Mutating a nanobody against a DUF4926 domain-containing protein

The target is a DUF4926 domain-containing protein from Pseudomonadota.

Target sequence: MIYKQYSVVKLKKLNRDFCKEDSIFGDSLPKVGDEAAIVEVYTEPTIGYELECVSENGDTSWLVTFSPEDAVFEVVYEST

Starting nanobody, numbered sequentially along the chain: QVQLVESGGGLVQAGGSLRLSCAASESISSDSWIGWFRQAPGPEREFVATIKWGDGRTYYRNSVKGRFTISRDNAKNTVYLQMNNMKPEDTAVYYCAAKSGRGIANPGNYDYWGQGTQVTVSS

Predicted complex (target, then binder):
Amino acid sequence: MIYKQYSVVKLKKLNRDFCKEDSIFGDSLPKVGDEAAIVEVYTEPTIGYELECVSENGDTSWLVTFSPEDAVFEVVYEST
Amino acid sequence: QVQLVESGGGLVQAGGSLRLSCAASESISSDSWIGWFRQAPGPEREFVATIKWGDGRTYYRNSVKGRFTISRDNAKNTVYLQMNNMKPEDTAVYYCAAKSGRGIANPGNYDYWGQGTQVTVSS
């Protein structure tokens, strides 16, 4: 299943390690429990998602490209 | 191949404003992101801001939000970076770049780069 752009997902489990090169926006990296918006959906060469996690003050905590296998996702909000 | 040419760099006092332009030699695909990166004395190019050509969505480095604005003019194949309330730490060579890959903020995913334009912010 391909998640829709602008849906919000929660990270239930991480299946790979993340490092600073994955996100240069903020001070943090993806962690279990984070909610992130899908700001881009990539279909080539394979399925990928650009995920953005935003802090309460509106700053980007991290912006990272995920492959579908990089995490277990729970859809919190599905865009129409 | 698309060529990108930056202009508008120069010397500005702290608190001042400067507008950079990035002109593309060809039509830009609606799927492209055009971004600004900067390199101060040091090893890495730093993401500043990027815009999706087709829909105008923007992303900014957190330290420039509220001070810098990226925009585009479709008719001129040109992207602008309006820099307000400039600080000495904004001093850098600013590069315009275009991407065809994934990873909006990663300079390694940008395939086409301009020559750079120097921006210097004096105290």

All structures and outcomes here are computed predictions, not laboratory measurements.

The first variant sets K52R and A105D against the reference, meaning the best design so far: predicted binding is worse. In the starting binder, K52 in CDR2 forms a salt bridge with target E40, and A105 in CDR3 rests against target I24 and F25. The variant cannot be placed reliably. Aspartate plausibly suits that hydrophobic patch poorly, but either mutation could be responsible.

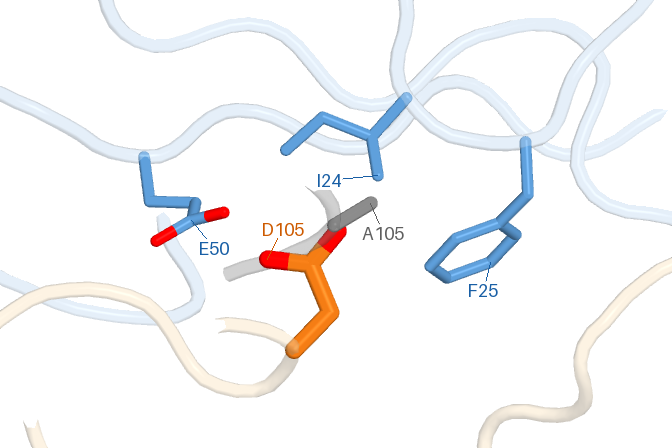
A105D near target I24, F25 and E50, with the old side chain gray, the new one orange and target residues blue. Throughout, dashed lines are the polar contacts of just the one model drawn; some don't hold up in repeat predictions, and the text doesn't count them.

Here R57L lowers predicted binding. Binder R57, in CDR2, lies against target Y6, hydrogen-bonds to it and to the V39 backbone, and pairs with the charge of E40. Leucine's side chain can make none of these polar bonds, which may explain the decline, though its own placement is uncertain.

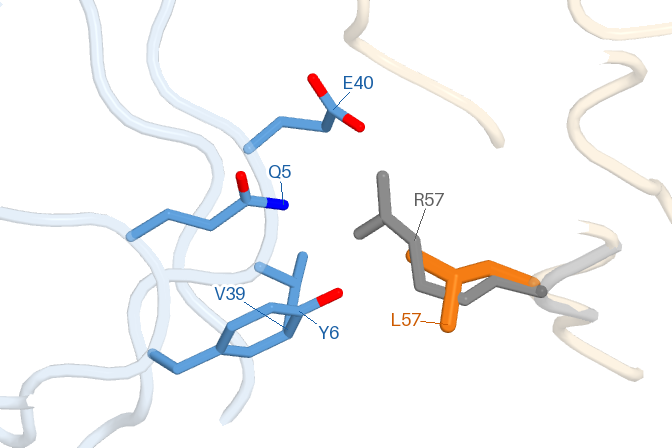
R57L laid onto the earlier design's pose, near target Y6, V39 and E40.

Versus the reference, I28L is predicted to bind worse. Binder I28, in CDR1, has no consistent contact with the target, and the variant yields no dependable pose, so the contacts do not explain this result.

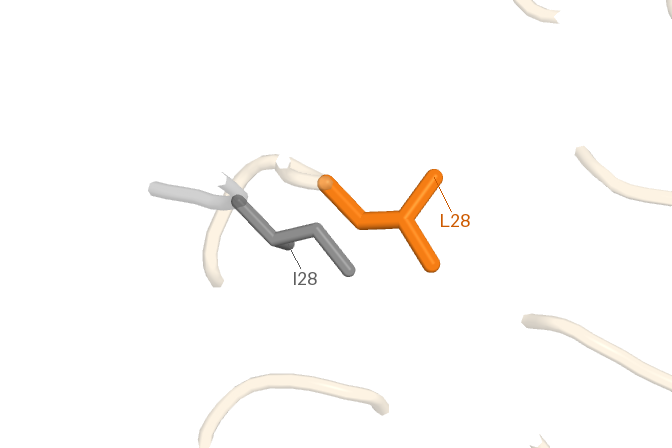
I28L, with no target residue close enough to be drawn.

The variant combining R57L and A105D is dropped, with weaker binding expected. It removes the arginine's bonds to target Y6, V39 and E40 and puts a charge where alanine meets target I24 and F25. Its pose is unresolved, and since R57L alone already hurts, the aspartate's share is unknown.

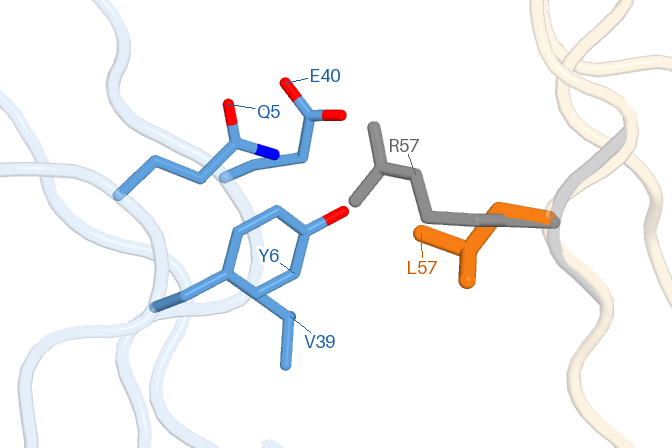
R57L superimposed on the earlier design's pose, beside target Y6, V39 and E40.

Introduce P107L and Y110W, and predicted binding improves, making this variant the reference. Neither original CDR3 residue touches the target consistently, while both replacements graze target I24. Binder F37 now packs against I24 too, and binder T50 against target F25. Binder R102 gains a hydrogen bond to target T46 while losing contact with the E44 backbone and T65. Fuller covering of the hydrophobic I24 and F25 may be the benefit, but neither mutation can be credited alone.

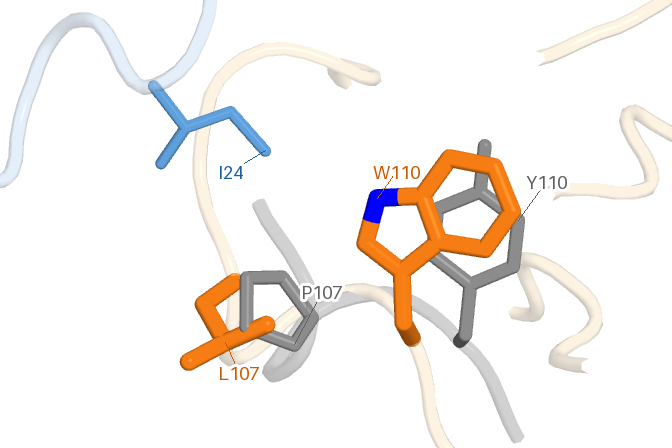
P107L and Y110W beside target I24.

Y59T against the reference: predicted binding is far worse. Binder Y59, in CDR2, spreads across target F25, V39, E52 and L63. Threonine is probably too short to span that surface, and the variant has no reliable docked arrangement.

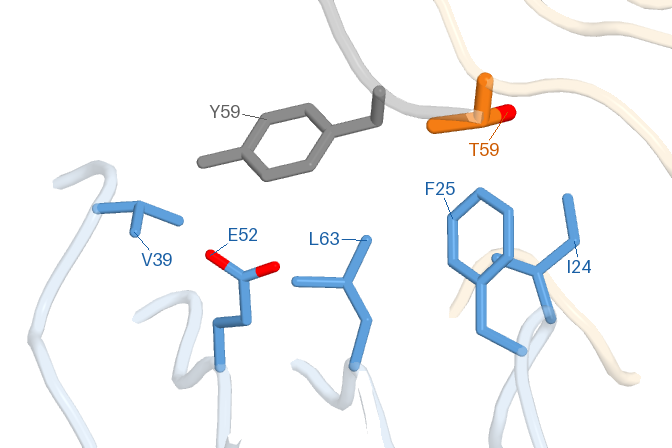
Y59T near target F25, V39, E52 and L63.

Here R57L with Y59L keeps predicted binding about steady, and the reference stands. Binder L57 replaces the arginine's polar bonds with packing against target Y6 and V39, while binder L59 retains only target L63. Elsewhere, binder K65 gains a hydrogen bond to target T60, and binder R102 loses one to target S67. The new contacts may offset the losses, so neither R57 nor Y59 appears indispensable in every setting.

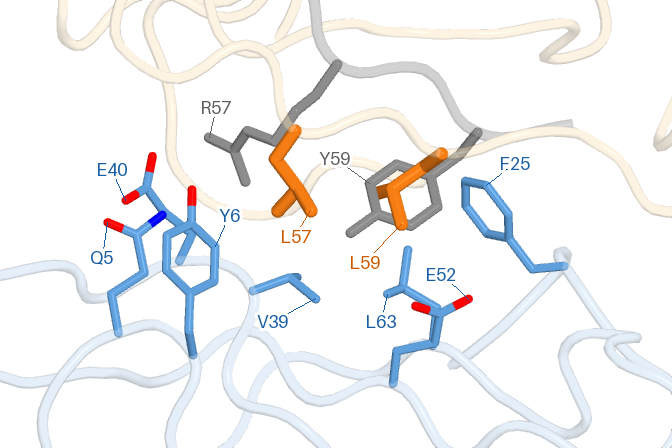
Y59L and R57L among target Y6, F25, V39, E40, E52 and L63.

Versus the reference, N106E binds worse in the prediction. Binder N106, in CDR3, only brushes target E21. Glutamate could be repelled by that acid and neighbouring D22, although the variant's pose is too uncertain to show it.

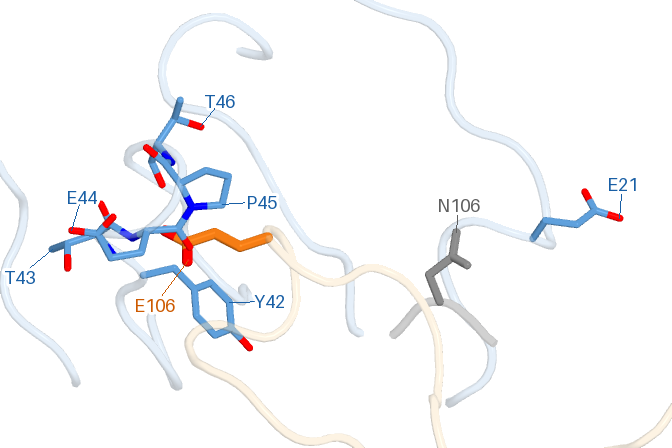
N106E laid onto the earlier design's pose, with target E21, Y42 and E44.

The N106L variant is set aside, with far weaker binding predicted. Leucine replaces the small polar side chain next to target E21, and no trustworthy pose emerges. Since leucine is uncharged, repulsion cannot be the whole story at this position. The site may favor a polar group able to donate hydrogen bonds.

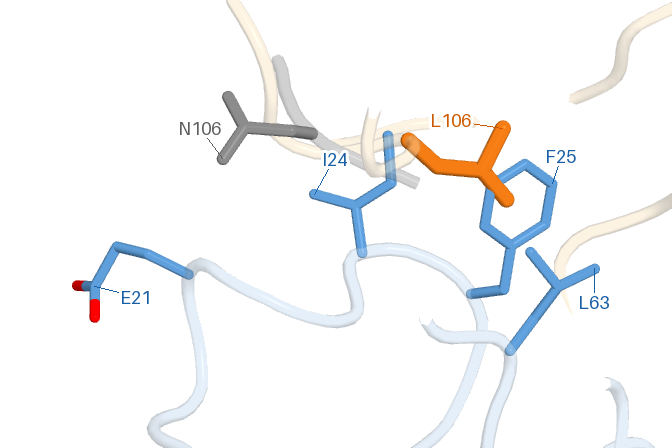
N106L superimposed on the earlier design's pose, with target E21, I24, F25 and L63.

Introduce K99P, and the result is better predicted binding and a new reference. Neither lysine nor proline at this CDR3 position makes steady contact with the target. Elsewhere, binder Y59 gains a hydrogen bond to target E52 and binder K65 a salt bridge to target D59, while packing is lost between Y59 and target V39 and between binder I104 and target E50. Proline restricts the backbone, so it may act indirectly by shaping the loop.

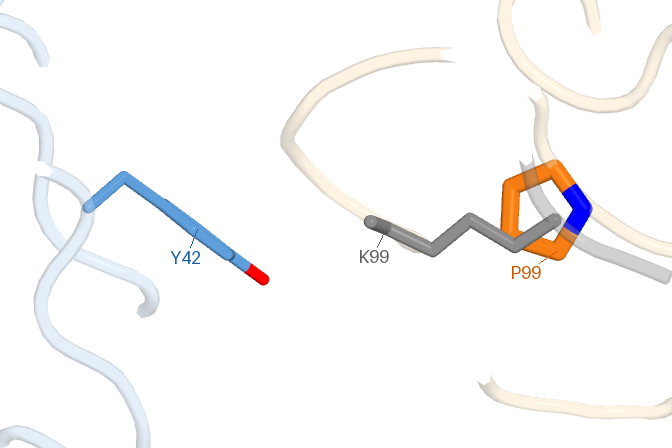
K99P with target Y42.

R57L against this reference: predicted binding is worse. The binder's arginine hydrogen-bonds to target Y6 and the V39 backbone and forms a salt bridge with E40, whereas leucine merely skims E40. The packing that leucine makes when accompanied by Y59L is absent, so little seems to repay the lost bonds.

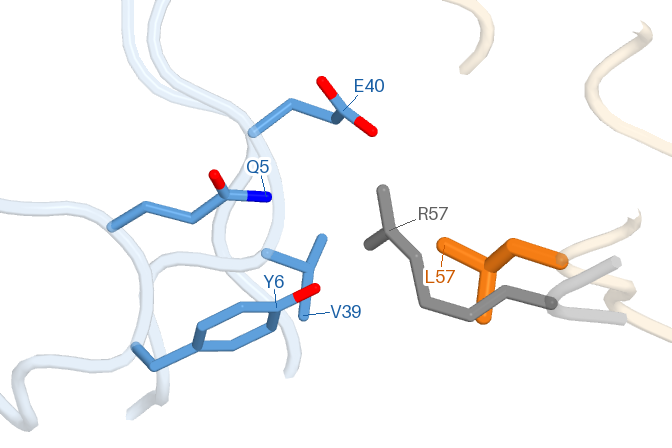
R57L beside target Y6, V39 and E40.

Here R57S and N106D together lower predicted binding. Binder S57 holds none of the arginine's contacts with target Y6, V39 and E40. Binder N106, which in this reference hydrogen-bonds to the backbone of target E21, becomes a negative charge close to target D22. Both changes look unfavorable and their effects cannot be separated. New packing of binder I104 against target L63 evidently does not compensate.

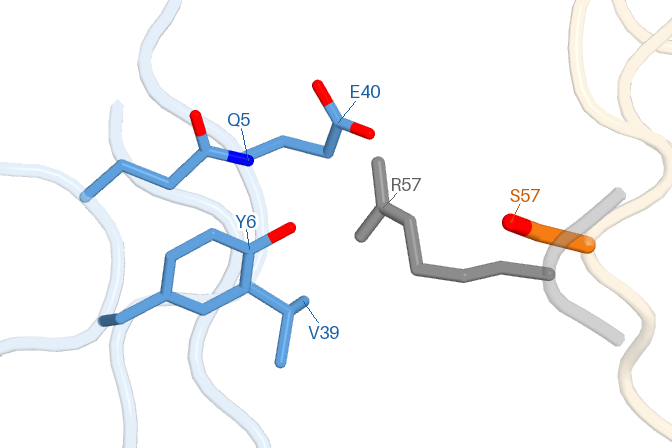
R57S beside target Y6, V39 and E40.

Versus the reference, K52R is expected to bind worse. Lysine and arginine both form the salt bridge with target E40, so the contacts leave the decline unexplained. Arginine's broader end may fit less well, since keeping a charge does not mean keeping a shape.

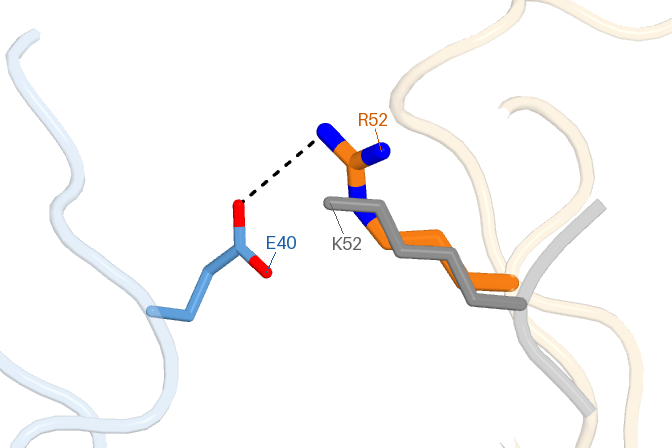
K52R next to target E40.

The variant with R102K and A105Q is dropped, its predicted binding far worse. In the reference, binder R102 in CDR3 lies against target Y42 and P45 and hydrogen-bonds to S67 and the T46 backbone. Binder A105 shares a backbone hydrogen bond with target I24 and nestles against L63 and V64. Lysine offers fewer hydrogen-bond donors and glutamine needs more room, but without a reliable pose either explanation is tentative.

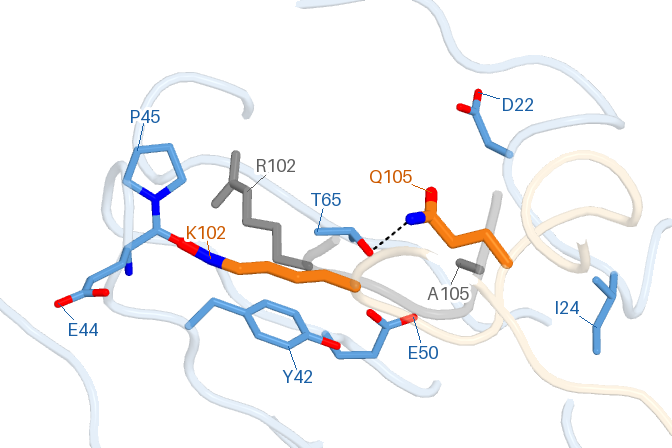
A105Q and R102K among target I24, Y42, P45, E50 and T65.

Introduce T50I, and predicted binding shows no real shift, so the mutation is not carried forward. Either side chain at this CDR2 position rests on target F25, and binder I104 gains contact with target L63. Both threonine and isoleucine branch close to the backbone and seem to serve equally well here.

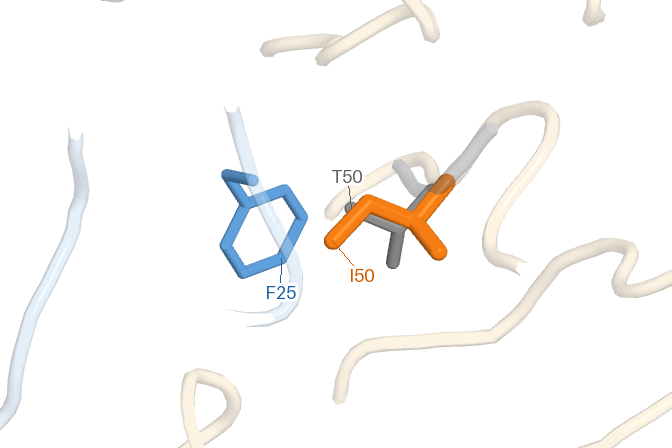
T50I against target F25.

S29D and N106R against the reference: predicted binding is better, and both are kept. Binder position 29, in CDR1, has no lasting target contact before or after. At binder position 106, a hydrogen bond to the target E21 backbone gives way to packing along E21 and D22 and a salt bridge with D22. A long, positive hydrogen-bond donor suits this acidic helical stretch, consistent with the poorer variants carrying glutamate, aspartate or leucine. N106R has the clearer rationale, but no variant separates it from S29D.

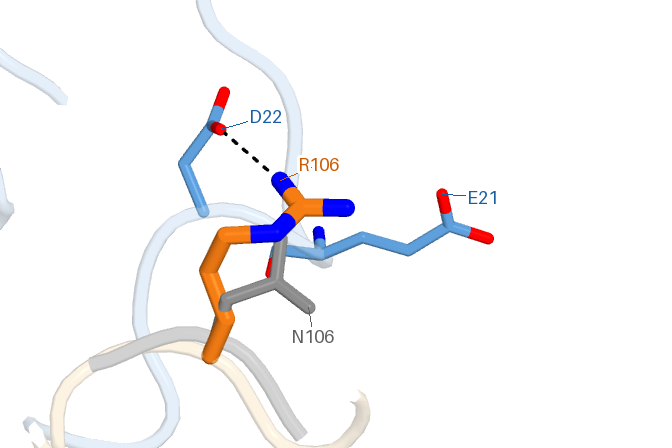
N106R beside target E21 and D22.

Here K52R and A105D sharply lower predicted binding. Binder R52 keeps the salt bridge with target E40, but packing against E40 is lost both there and at binder W33. Binder D105 keeps the backbone bond to target I24 and contact with V64, and adds hydrogen bonds to T65, yet it loses L63 and sits close to the like charge of target E50. Repulsion and the cost of burying an acid may outweigh the new bonds, although K52R is also unfavorable alone.

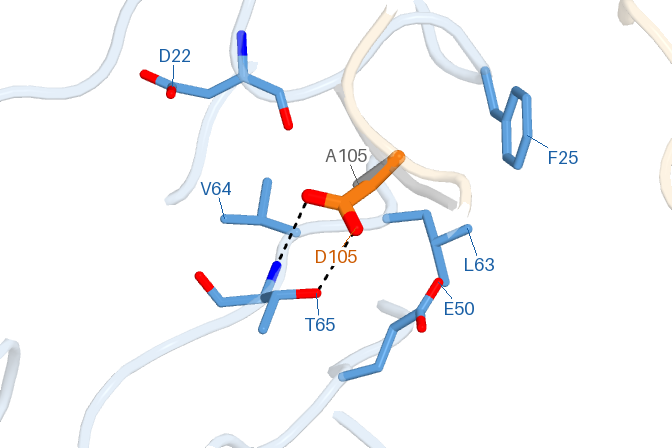
A105D among target E50, L63, V64 and T65.

The best design overall carries S29D, K99P, N106R, P107L and Y110W. It is predicted to bind far better than the starting nanobody, with moderate confidence in the modelled interface.

Final sequence: QVQLVESGGGLVQAGGSLRLSCAASESIDSDSWIGWFRQAPGPEREFVATIKWGDGRTYYRNSVKGRFTISRDNAKNTVYLQMNNMKPEDTAVYYCAAPSGRGIARLGNWDYWGQGTQVTVSS

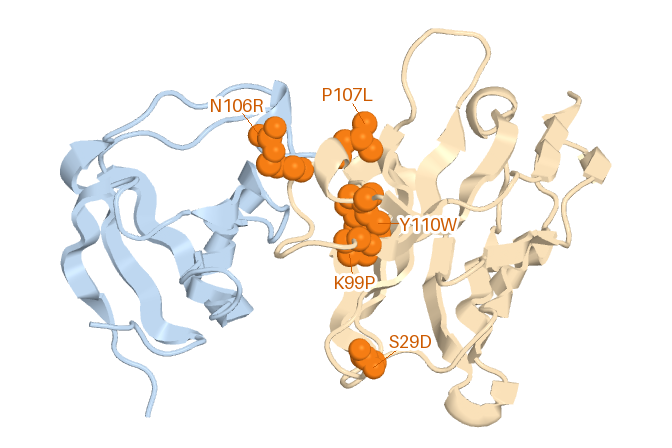
The whole final complex, with the target pale blue, the binder pale orange and side chains that differ from the start as orange spheres.

The predictions favor a binder that covers the target's hydrophobic patch. Binder F37, F47 and W110 meet target I24, while binder F47, T50, Y59 and I104 meet target F25, and the small binder A105 fits against target L63 and V64. Binder position 50 accepts threonine or isoleucine. Position 59 appears to need bulk, with leucine tolerated in the company of R57L. Proline at 99 is favored without steady contact of its own.

Around that patch, the predictions favor positive side chains facing the target's acids: binder K52 and R57 at target E40, binder K65 at target D59, and binder R106 at target E21 and D22. Binder R102 adds packing at target Y42 and hydrogen bonds at T46 and I47. In the binder, they argue against arginine at 52, leucine at 28 or on its own at 57, threonine at 59, and an acid or leucine at 106. Lysine at 102 and aspartate or glutamine at 105 also look best avoided, though that evidence comes only from paired mutations.